# Mutational analysis of a nanobody against an Enterococcus PqqD family protein

The target was a PqqD family protein from Enterococcus.

Target sequence: MRLNGELAYEKLGNDLYLSLNDEIYLLDNEVSIYIFELLKTNVALSHVKEKVLIRFADSGDYSNEEKEKYITEFISDLINNQILLQDQVNQ

Starting nanobody, numbered sequentially along the chain: DVQLVESGGGLVHPGGSLRLSCAASGRTSGIKRSGWFRQAPGKDREFVAAIKASSGSTYYADSVQGRFTISRDNDKNSVYLQMNSLKPEDTAVYYCAATLDDDDDPPPLYKFYWGRGTQVTVSS

In silico complex, binder last:
């Protein structure tokens, strides 16, 4: 997985602004911003999931299942908006 | 949905001032961030200023820091951009923008709503 090469982004205070295809998006959540930072390094999705669960393991408010659902939904949103691109695997 | 209407654009000499207004209507109670972006001819749309609805905290692009001031009037559901010490480089269409918070099932990724824009021209 990799970020779209046309994506522009800028951190302003505790907010991360994303720009792509004449659209602007906001990330204002620590977990979503951390996920985005990992995706800049072109890591595999399974590795992102593992790192997020370790980094936020001390968060007592949510189960690991709830955290995994959040990660999955966020990644899906990034893909649906073409912010994150998936590599195709030929058979 | 929210609807945003900009006003206050125009022609001004270098060193002059303008005040832009953005009136919001519709689902204004859910606004999470309000802000201003601008687009010069042949350039990408760029961030100018933002204000956080919950705290009133403000943020500015480096190119406008100290010259532009964003503010909000909750009674009028309006956001303002005071632009001082204007330069030719500030010439652009200025867009009001806002994001909404959906409490029922909030998305992790918040998309901005846009006004139609107001032209600001700084020329001698």
């Amino acid at each position: 997985m990799r970020l779209n090469g046309e994506l522009a982004y800028e951190k302003l205070g505790n907010d991360l602004y994303l720009s792509l295809n004449d659209e602007i998006y906001l990330l204002d959540n620590e977990v979503s911003i951390y996920i985005f930072e990992l995706l800049k390094t072109n890591v595999a999705l399974s590795h992102v999931k593992e790192k997020v669960l370790i980094r936020f393991a001390d968060s007592g408010d949510y189960s690991n299942e709830e955290k995994e659902k959040y990660i999955t939904e966020f990644i899906s949103d990034l893909i649906n908006n073409q912010i994150l691109l998936q590599d195709q695997v030929n058979q | 949905d929210v609807q945003l209407v900009e006003s206050g654009g125009g022609l001004v000499h270098p060193g002059g001032s303008l005040r832009l207004s953005c009136a919001a209507s519709g689902r204004t109670s859910g606004i999470k961030r309000s802000g201003w972006f601008r687009q010069a001819p042949g350039k990408d749309r760029e961030f100018v200023a933002a204000i956080k609805a919950s705290s009133g905290s403000t943020y500015y692009a480096d190119s406008v820091q100290g010259r532009f001031t964003i503010s909000r009037d909750n009674d009028k559901n309006s956001v303002y951009l005071q632009m001082n010490s204007l330069k030719p480089e500030d010439t652009a269409v200025y867009y009001c923008a806002a994001t909404l918070d959906d409490d029922d099932d909030p998305p992790p990724l918040y998309k901005f709503y846009w006004g139609r824009g107001t032209q600001v021209t700084v020329s001698s």

All structures and binding effects described here were predicted by computation, and none was measured.

## 1. Arg33Leu

Arg33, in the binder's CDR1, formed salt bridges with target Asp15 and Asp28 and lay against target Leu26. Once Arg33Leu was made, the binder was predicted to grip the target far more loosely than the starting sequence, which remained the working design. No reliable binding arrangement emerged. In this sequence, the arginine may have been needed to partner the target's aspartates.

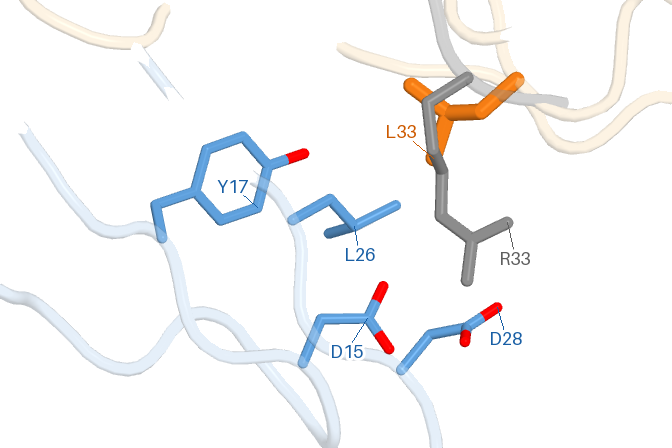
Arg33Leu, with the old side chain in gray, the new one in orange, and target Asp15, Tyr17, Leu26 and Asp28 in blue. The close-ups each come from a single predicted structure, whose polar contacts are dashed; some don't hold up in repeat predictions, and the text doesn't count them.

## 2. Tyr110Asp and Phe112Asp

In CDR3, Tyr110 and Phe112 made backbone hydrogen bonds to target Leu26 and Ile24, respectively, and Phe112 rested on target Tyr17, Ile24, Tyr25 and Leu26. When it came to replacing both with aspartate, predicted binding got far worse. The mutant could not be placed with confidence. Burying carboxylates against a largely hydrophobic strand was probably costly, although the two effects were not separated.

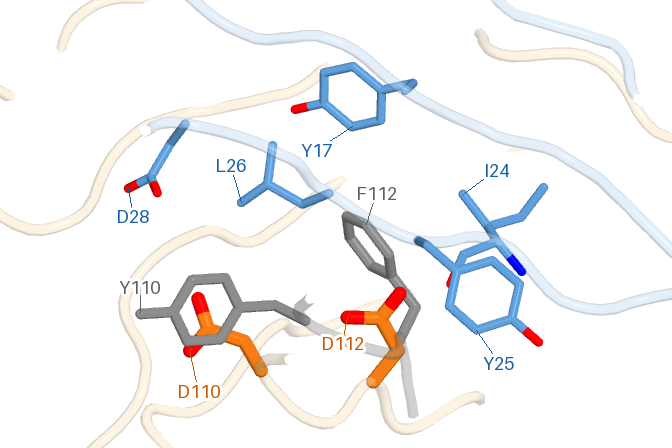
Tyr110Asp and Phe112Asp, laid onto the earlier design's pose, with target Tyr17, Ile24, Tyr25 and Leu26.

## 3. Tyr59Ser and Leu109Gly

Tyr59 in CDR2 touched target Leu12 and Gly13, while Leu109 in CDR3 sat among target Tyr25, Leu27, Asp77, Leu78, Asn81 and Ile83. The Tyr59Ser and Leu109Gly mutant was assessed, and its predicted binding was far weaker than that of the working design. It gave no convincing complex. Glycine would have emptied a mostly nonpolar pocket and loosened the loop, though the serine may also have contributed.

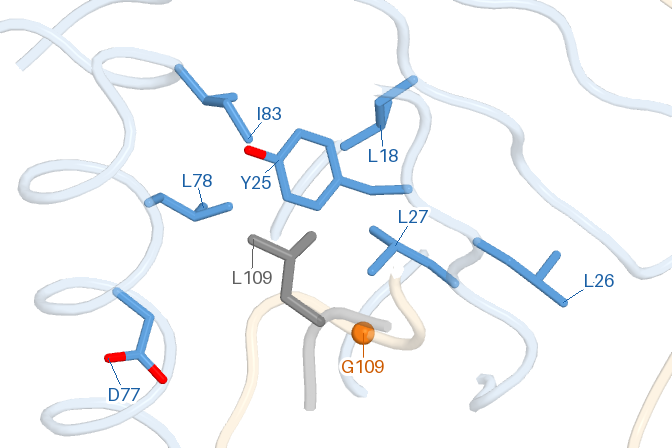
Leu109Gly with target Tyr25, Leu27, Asp77, Leu78 and Ile83.

## 4. Arg33Ser and Thr99Val

Arg33Ser removed the arginine that bridged target Asp15 and Asp28, and Thr99Val altered a CDR3 residue that only grazed target Leu26. What the pair did to predicted binding was reduce it. Ser33 brushed target Tyr17, Val99 settled against Leu26, and binder Lys52 formed a salt bridge with Asp15. These replacements apparently fell short of what the original residues had supplied.

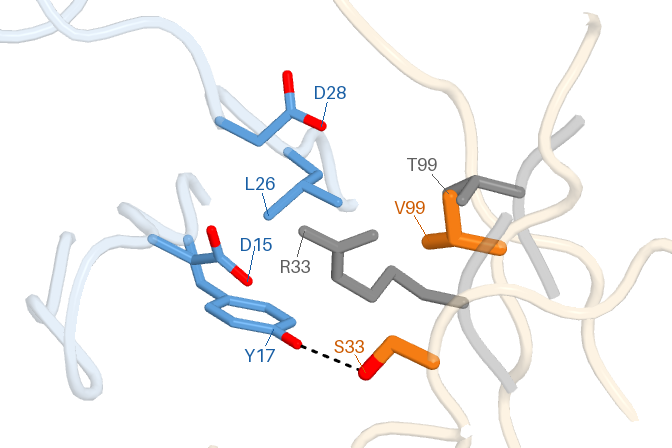
Arg33Ser and Thr99Val with target Asp15, Tyr17, Leu26 and Asp28.

## 5. Pro108Ile and Tyr110Leu

Pro108 in CDR3 leaned on Tyr70 and Phe74 of a target helix, and binder Tyr110 paired its backbone with target Leu26. Once Pro108Ile and Tyr110Leu were made, the binder was expected to hold the target more loosely than the working design did.

Leu110 kept the backbone bond and added packing against Leu26, but Ile108 left the helix and scarcely reached target Leu26 and Leu27. Binder Lys32 and Leu109 also lost their packing on Leu26 and Leu27, respectively. Uncovering the helix's aromatic rings was a plausible cause, but neither mutation was tested alone.

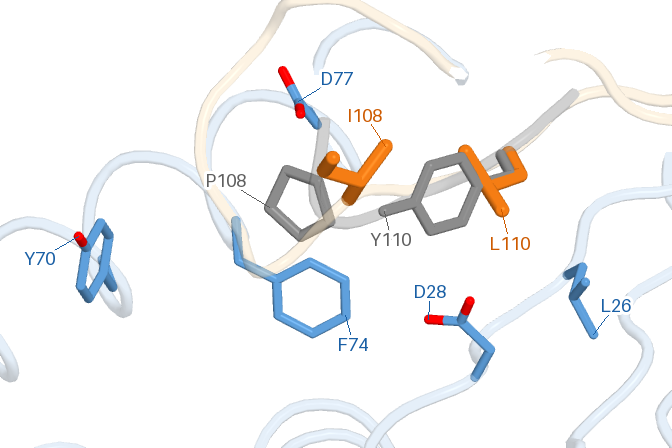
Pro108Ile and Tyr110Leu with target Leu26, Asp28, Tyr70 and Phe74.

## 6. Arg33Tyr

A neutral aromatic ring replaced binder Arg33, the partner of target Asp15, Asp28 and Leu26. With Arg33Tyr, computed binding got far worse. Tyr33 hydrogen-bonded to Asp15 and the backbone of target Leu12, packing against both and against Leu26, while binder Lys52 bridged to Asp15. However, the link from position 33 to Asp28 was gone, and binder Phe112 lost contact with target Tyr17 and Leu26. These losses may have outweighed the new contacts.

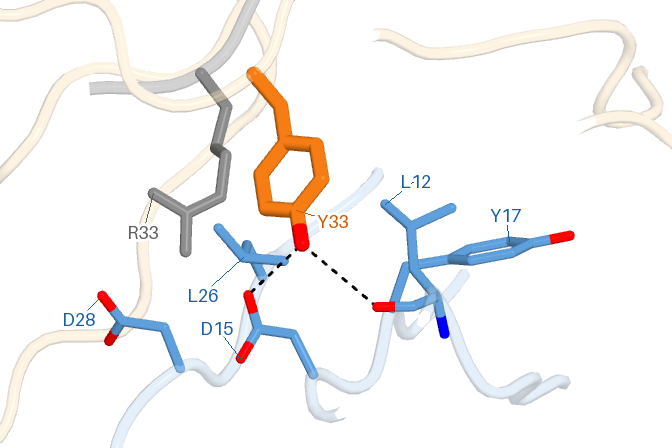
Arg33Tyr with target Leu12, Asp15, Tyr17, Leu26 and Asp28.

## 7. Tyr59Ile

Binder Tyr59, which lay over target Leu12 and Gly13, was exchanged for a branched aliphatic residue. Predicted binding of the Tyr59Ile mutant was on par with that of the working design, and the mutation was not kept. Ile59 made only glancing contact with target Leu12 and Asp15. Binder Phe47 gained target Tyr17, while binder Lys32 slipped off target Leu26. The packing of Tyr59 seemed to contribute little.

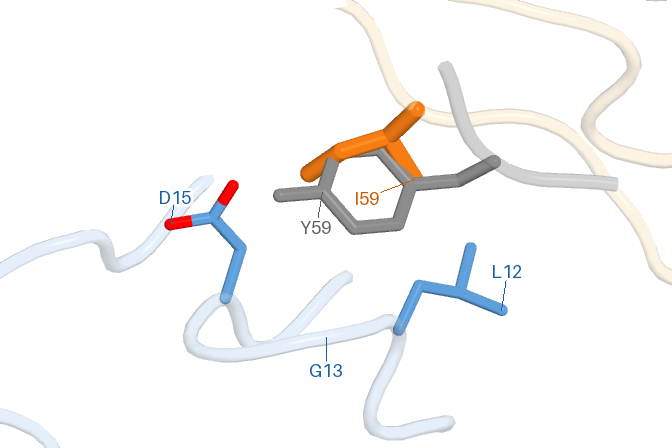
Tyr59Ile with target Leu12, Gly13 and Asp15.

## 8. Tyr59Phe

Tyr59Phe removed only the hydroxyl from the binder ring that touched target Leu12 and Gly13. What this did to modelled binding was essentially nothing, and tyrosine was retained. Phe59 preserved the ring's contacts, although binder Phe112 drew away from target Leu26. The hydroxyl therefore appeared dispensable.

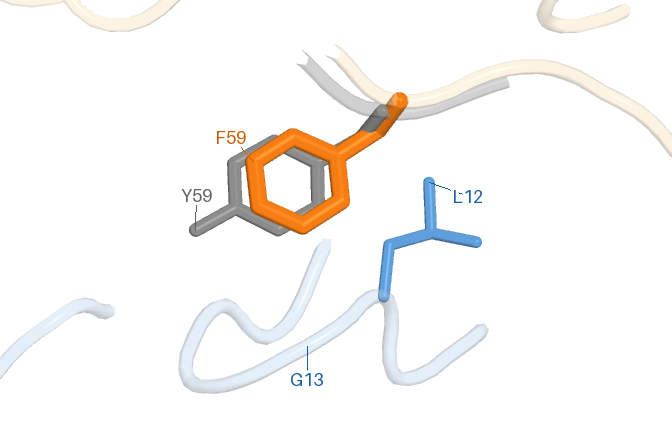
Tyr59Phe with target Leu12 and Gly13.

## 9. Lys32His

Lys32 in CDR1 formed a salt bridge with target Asp28 and rested on target Leu26. Once Lys32His was made, the binder was predicted to grip the target more tightly, and this mutant became the working design.

His32 hydrogen-bonded to Asp28. Binder Phe47 gained target Tyr17, whereas binder Tyr59 left target Leu12 and Gly13, and binder Phe112 left target Tyr25. A compact, less flexible side chain may have engaged Asp28 at lower entropic cost, but the contacts alone did not explain the gain.

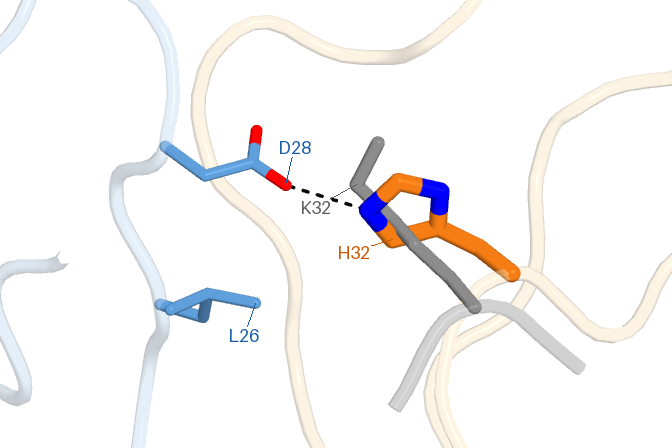
Lys32His with target Leu26 and Asp28.

## 10. Arg33Leu alongside His32

Binder Arg33 still bridged target Asp15 and Asp28 and touched target Leu26, but now had histidine as its neighbour. When it came to Arg33Leu in this setting, predicted binding got better, and the mutation was carried forward.

Leu33 only skimmed target Tyr17 and Leu26, while Lys52 in CDR2 took over the salt bridges to Asp15 and Asp28. Binder Phe112 regained target Tyr25 but lost its backbone bond to target Ile24, and binder Lys111 parted from target Glu23. The same mutation had been very damaging beside Lys32, so His32 may have permitted an arrangement in which Lys52 stood in for the arginine.

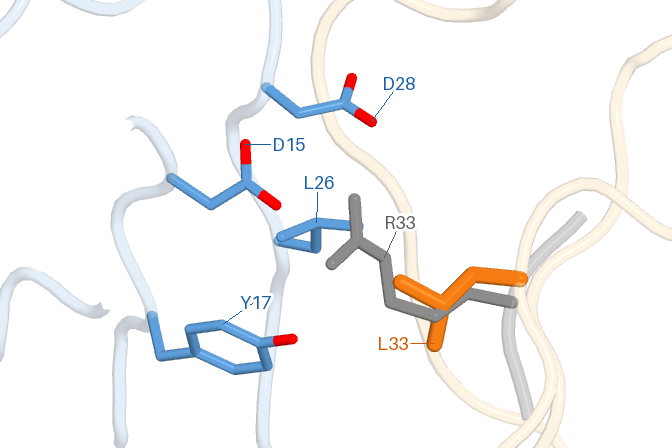
Arg33Leu with target Asp15, Tyr17, Leu26 and Asp28.

## 11. His32Tyr

Binder His32, hydrogen-bonded to target Asp28, was enlarged to tyrosine. The His32Tyr mutant had far weaker predicted binding than the working design. Tyr32 still hydrogen-bonded to Asp28 and also pressed against it, so the contacts offered no clear explanation. Possibly the larger ring crowded the aspartate or shielded it from water.

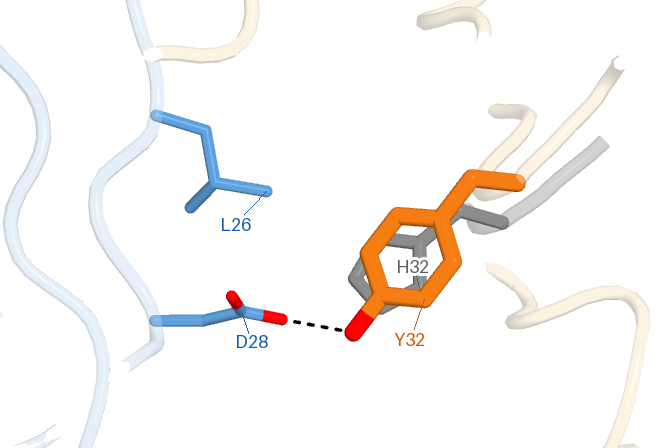
His32Tyr with target Leu26 and Asp28.

## 12. Lys52Arg

Binder Lys52 now carried the salt bridges to target Asp15 and Asp28. What Lys52Arg did to predicted binding was essentially nothing, and it was not adopted. Arg52 kept those bridges and added packing on Asp28, while binder Tyr59 and Lys111 regained contact with target Gly13 and Glu23, respectively. Either positive side chain seemed to serve the acidic patch about equally well.

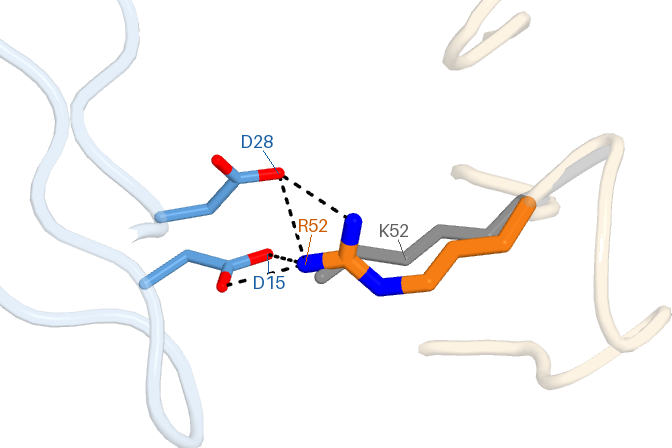
Lys52Arg with target Asp15 and Asp28.

## 13. Leu109Glu and Phe112Leu

Binder Leu109 occupied the pocket lined by target Tyr25, Leu27, Phe74, Asp77, Leu78 and Ile83, and binder Phe112 covered target Tyr17 and Ile24 through Leu26. Once Leu109Glu and Phe112Leu were made, the predicted grip was far looser than that of the working design. No dependable pose was found. Glutamate would have brought negative charge into a greasy pocket beside Asp77, though losing the aromatic ring at 112 may also have mattered.

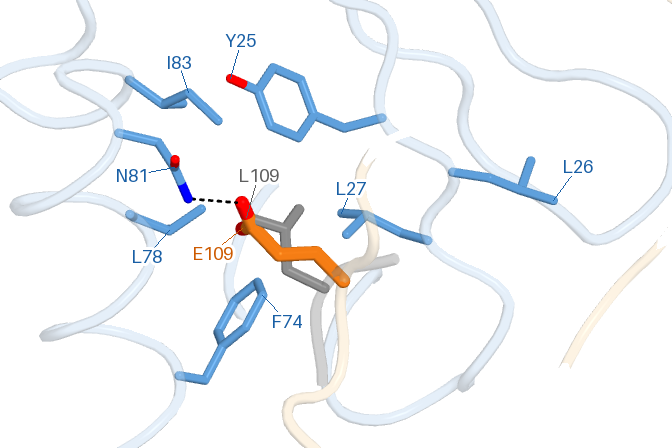
Leu109Glu with target Tyr25, Leu27, Phe74, Leu78 and Ile83.

## 14. Phe112Ser

Binder Phe112, spread across target Tyr17, Ile24, Tyr25 and Leu26, was next changed by itself. With Phe112Ser, computed binding got far worse, and the binder could not be reliably positioned. A small polar side chain presumably could not cover this hydrophobic surface. This single mutation supported a central role for the ring, consistent with both double mutants that had removed it.

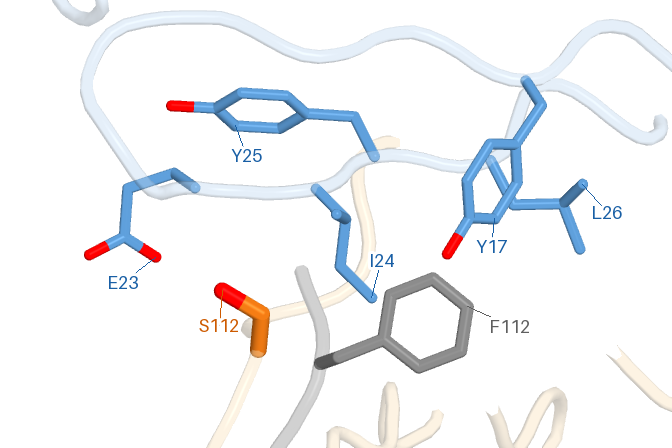
Phe112Ser with target Tyr17, Ile24, Tyr25 and Leu26.

## 15. Lys52Tyr and Pro107Leu

Binder Lys52 paired with target Asp15 and Asp28, whereas Pro107 in CDR3 had no lasting contact with the target. The Lys52Tyr and Pro107Leu mutant was assessed, and its predicted binding was stronger than that of the working design. Both mutations were carried forward.

Tyr52 hydrogen-bonded to Asp15 and Asp28 and lay against them. Leu107 reached target Val31, Tyr70 and Phe74, taking over the aromatic rings from binder Pro108. The backbone of binder Pro106 gained a hydrogen bond to target Asn29, although binder Asp105 came near the like-charged target Asp77. Better hydrophobic coverage of the helices, a snugger polar fit at the aspartates, or both could have accounted for the gain.

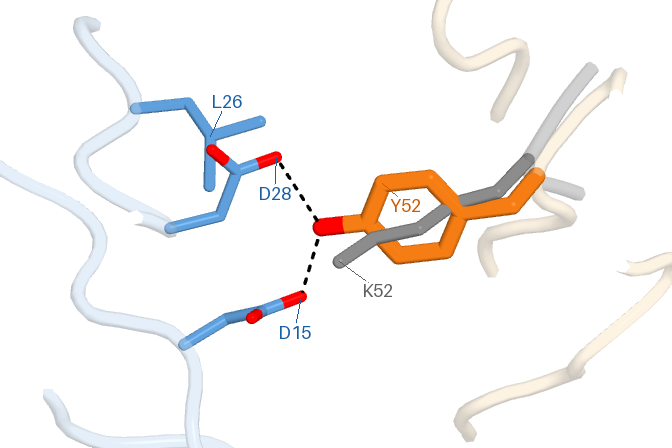
Lys52Tyr with target Asp15, Leu26 and Asp28.

## 16. Leu107Ile

Binder Leu107, seated on target Val31, Tyr70 and Phe74, was replaced by its isomer. Leu107Ile did essentially nothing to predicted binding, and leucine stayed. Ile107 kept the same partners and added target Asn29, while binder Leu109 picked up Phe74. The patch appeared to accept either shape in an aliphatic side chain of this size.

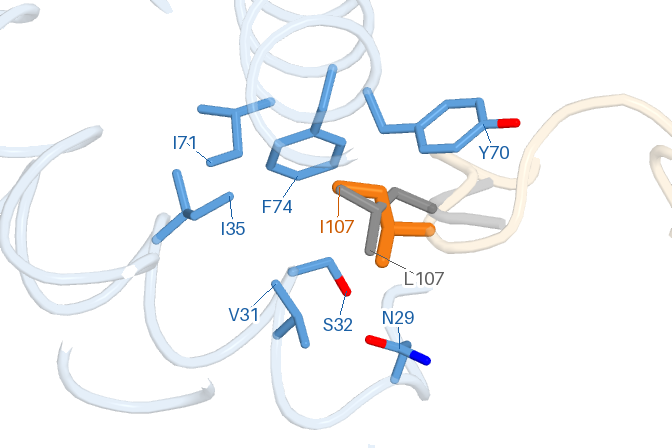
Leu107Ile with target Asn29, Val31, Tyr70 and Phe74.

## 17. Leu109Asn

Binder Leu109 nestled among target Tyr25, Leu27, Asp77, Leu78 and Ile83. Once Leu109Asn was made, the binder was expected to hold the target far more loosely than the working design did. No well-defined complex resulted. Because asparagine is fairly close to leucine in size and shape, the result suggested that the pocket required a nonpolar occupant, in line with the earlier glycine and glutamate mutants.

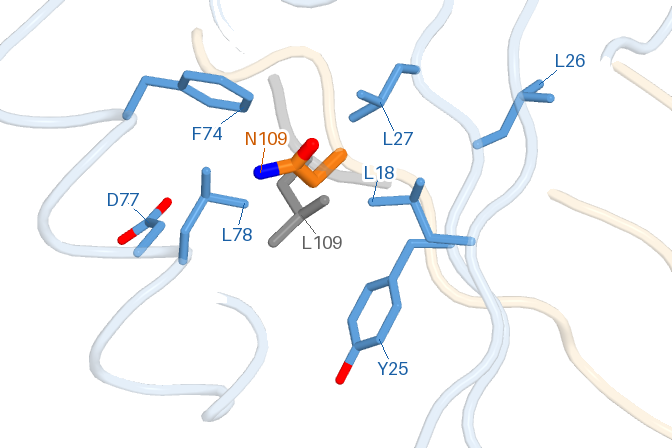
Leu109Asn with target Tyr25, Leu27, Phe74, Asp77 and Leu78.

## 18. Leu107Val and Tyr110Ile

Binder Leu107 touched target Val31, Tyr70 and Phe74, while binder Tyr110 lay on target Leu26 and Asp28 and shared a backbone bond with Leu26. When it came to Leu107Val with Tyr110Ile, predicted binding got far worse.

Ile110 retained the tyrosine's contacts, but Val107 had no persistent partner, and binder His32 and Tyr52 lost their hydrogen bonds to Asp28. Valine may have been too short to reach the helices, or isoleucine may have disturbed the surroundings of Asp28. The double mutant could not distinguish these possibilities.

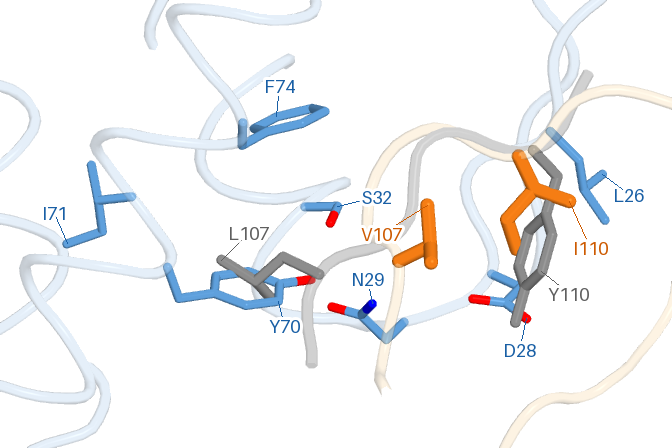
Leu107Val and Tyr110Ile with target Leu26, Asp28, Tyr70 and Phe74.

## 19. His32Arg and Pro108Trp

Binder His32 hydrogen-bonded to target Asp28, and binder Pro108 now only brushed target Leu26, Leu27 and Phe74. What His32Arg and Pro108Trp together did to predicted binding was reduce it.

Arg32 formed a salt bridge with Asp28, Trp108 spread over target Asn29, Val31, Ser32, Tyr70 and Phe74, and binder Phe112 recovered its backbone bond to target Ile24. Against this, binder Asp105 approached the like-charged target Glu73, and binder Tyr110 lost its packing on Asp28. Repulsion or the return of a long cation at 32 might have been responsible, but the contacts did not settle the cause.

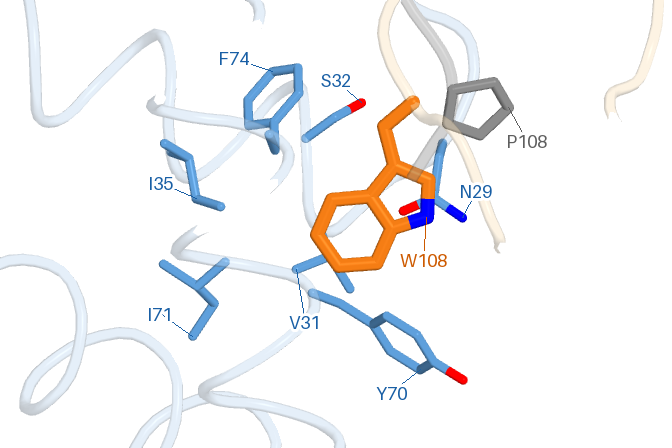
Pro108Trp with target Asn29, Val31, Ser32, Tyr70 and Phe74.

## The resulting design and the target's preferences

The best design overall was mutant 15, which carried Lys32His, Arg33Leu, Lys52Tyr and Pro107Leu. It was predicted to bind far better than the starting nanobody, and its interface was modelled with confidence.

Final sequence: DVQLVESGGGLVHPGGSLRLSCAASGRTSGIHLSGWFRQAPGKDREFVAAIYASSGSTYYADSVQGRFTISRDNDKNSVYLQMNSLKPEDTAVYYCAATLDDDDDPLPLYKFYWGRGTQVTVSS

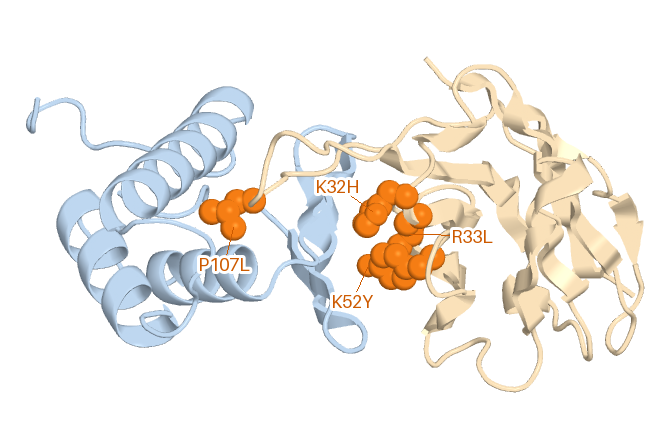
The whole final complex, with the target in pale blue, the binder in pale orange and the side chains that differ from the start as orange spheres.

The predictions favored a binder anchored by hydrophobic CDR3 residues: leucine at 109, in the pocket around target Tyr25, Leu27, Leu78 and Ile83, and phenylalanine at 112, over target Tyr17 and Ile24 through Leu26. Leucine or isoleucine at 107 suited target Val31, Tyr70 and Phe74. Binder Tyr110 paired its backbone with target Leu26, and binder Lys111 bridged to target Glu23. Framework Phe37, Arg45, Phe47 and Trp114 added packing on the target's strands, though they were never varied.

At target Asp15 and Asp28, the predictions favored hydrogen-bonding partners, with histidine at binder position 32 and tyrosine at 52, the latter tested only together with Leu107. Leucine at 33 helped only once His32 was present, and position 59 tolerated isoleucine or phenylalanine.

The predictions argued against small or polar side chains at 109 and 112, tyrosine at 32, and removal of Arg33 while Lys32 remained. Charged residues at 109 or 112, valine at 107 and replacements of Pro108 or Tyr110 were also disfavored, although only as parts of double mutants.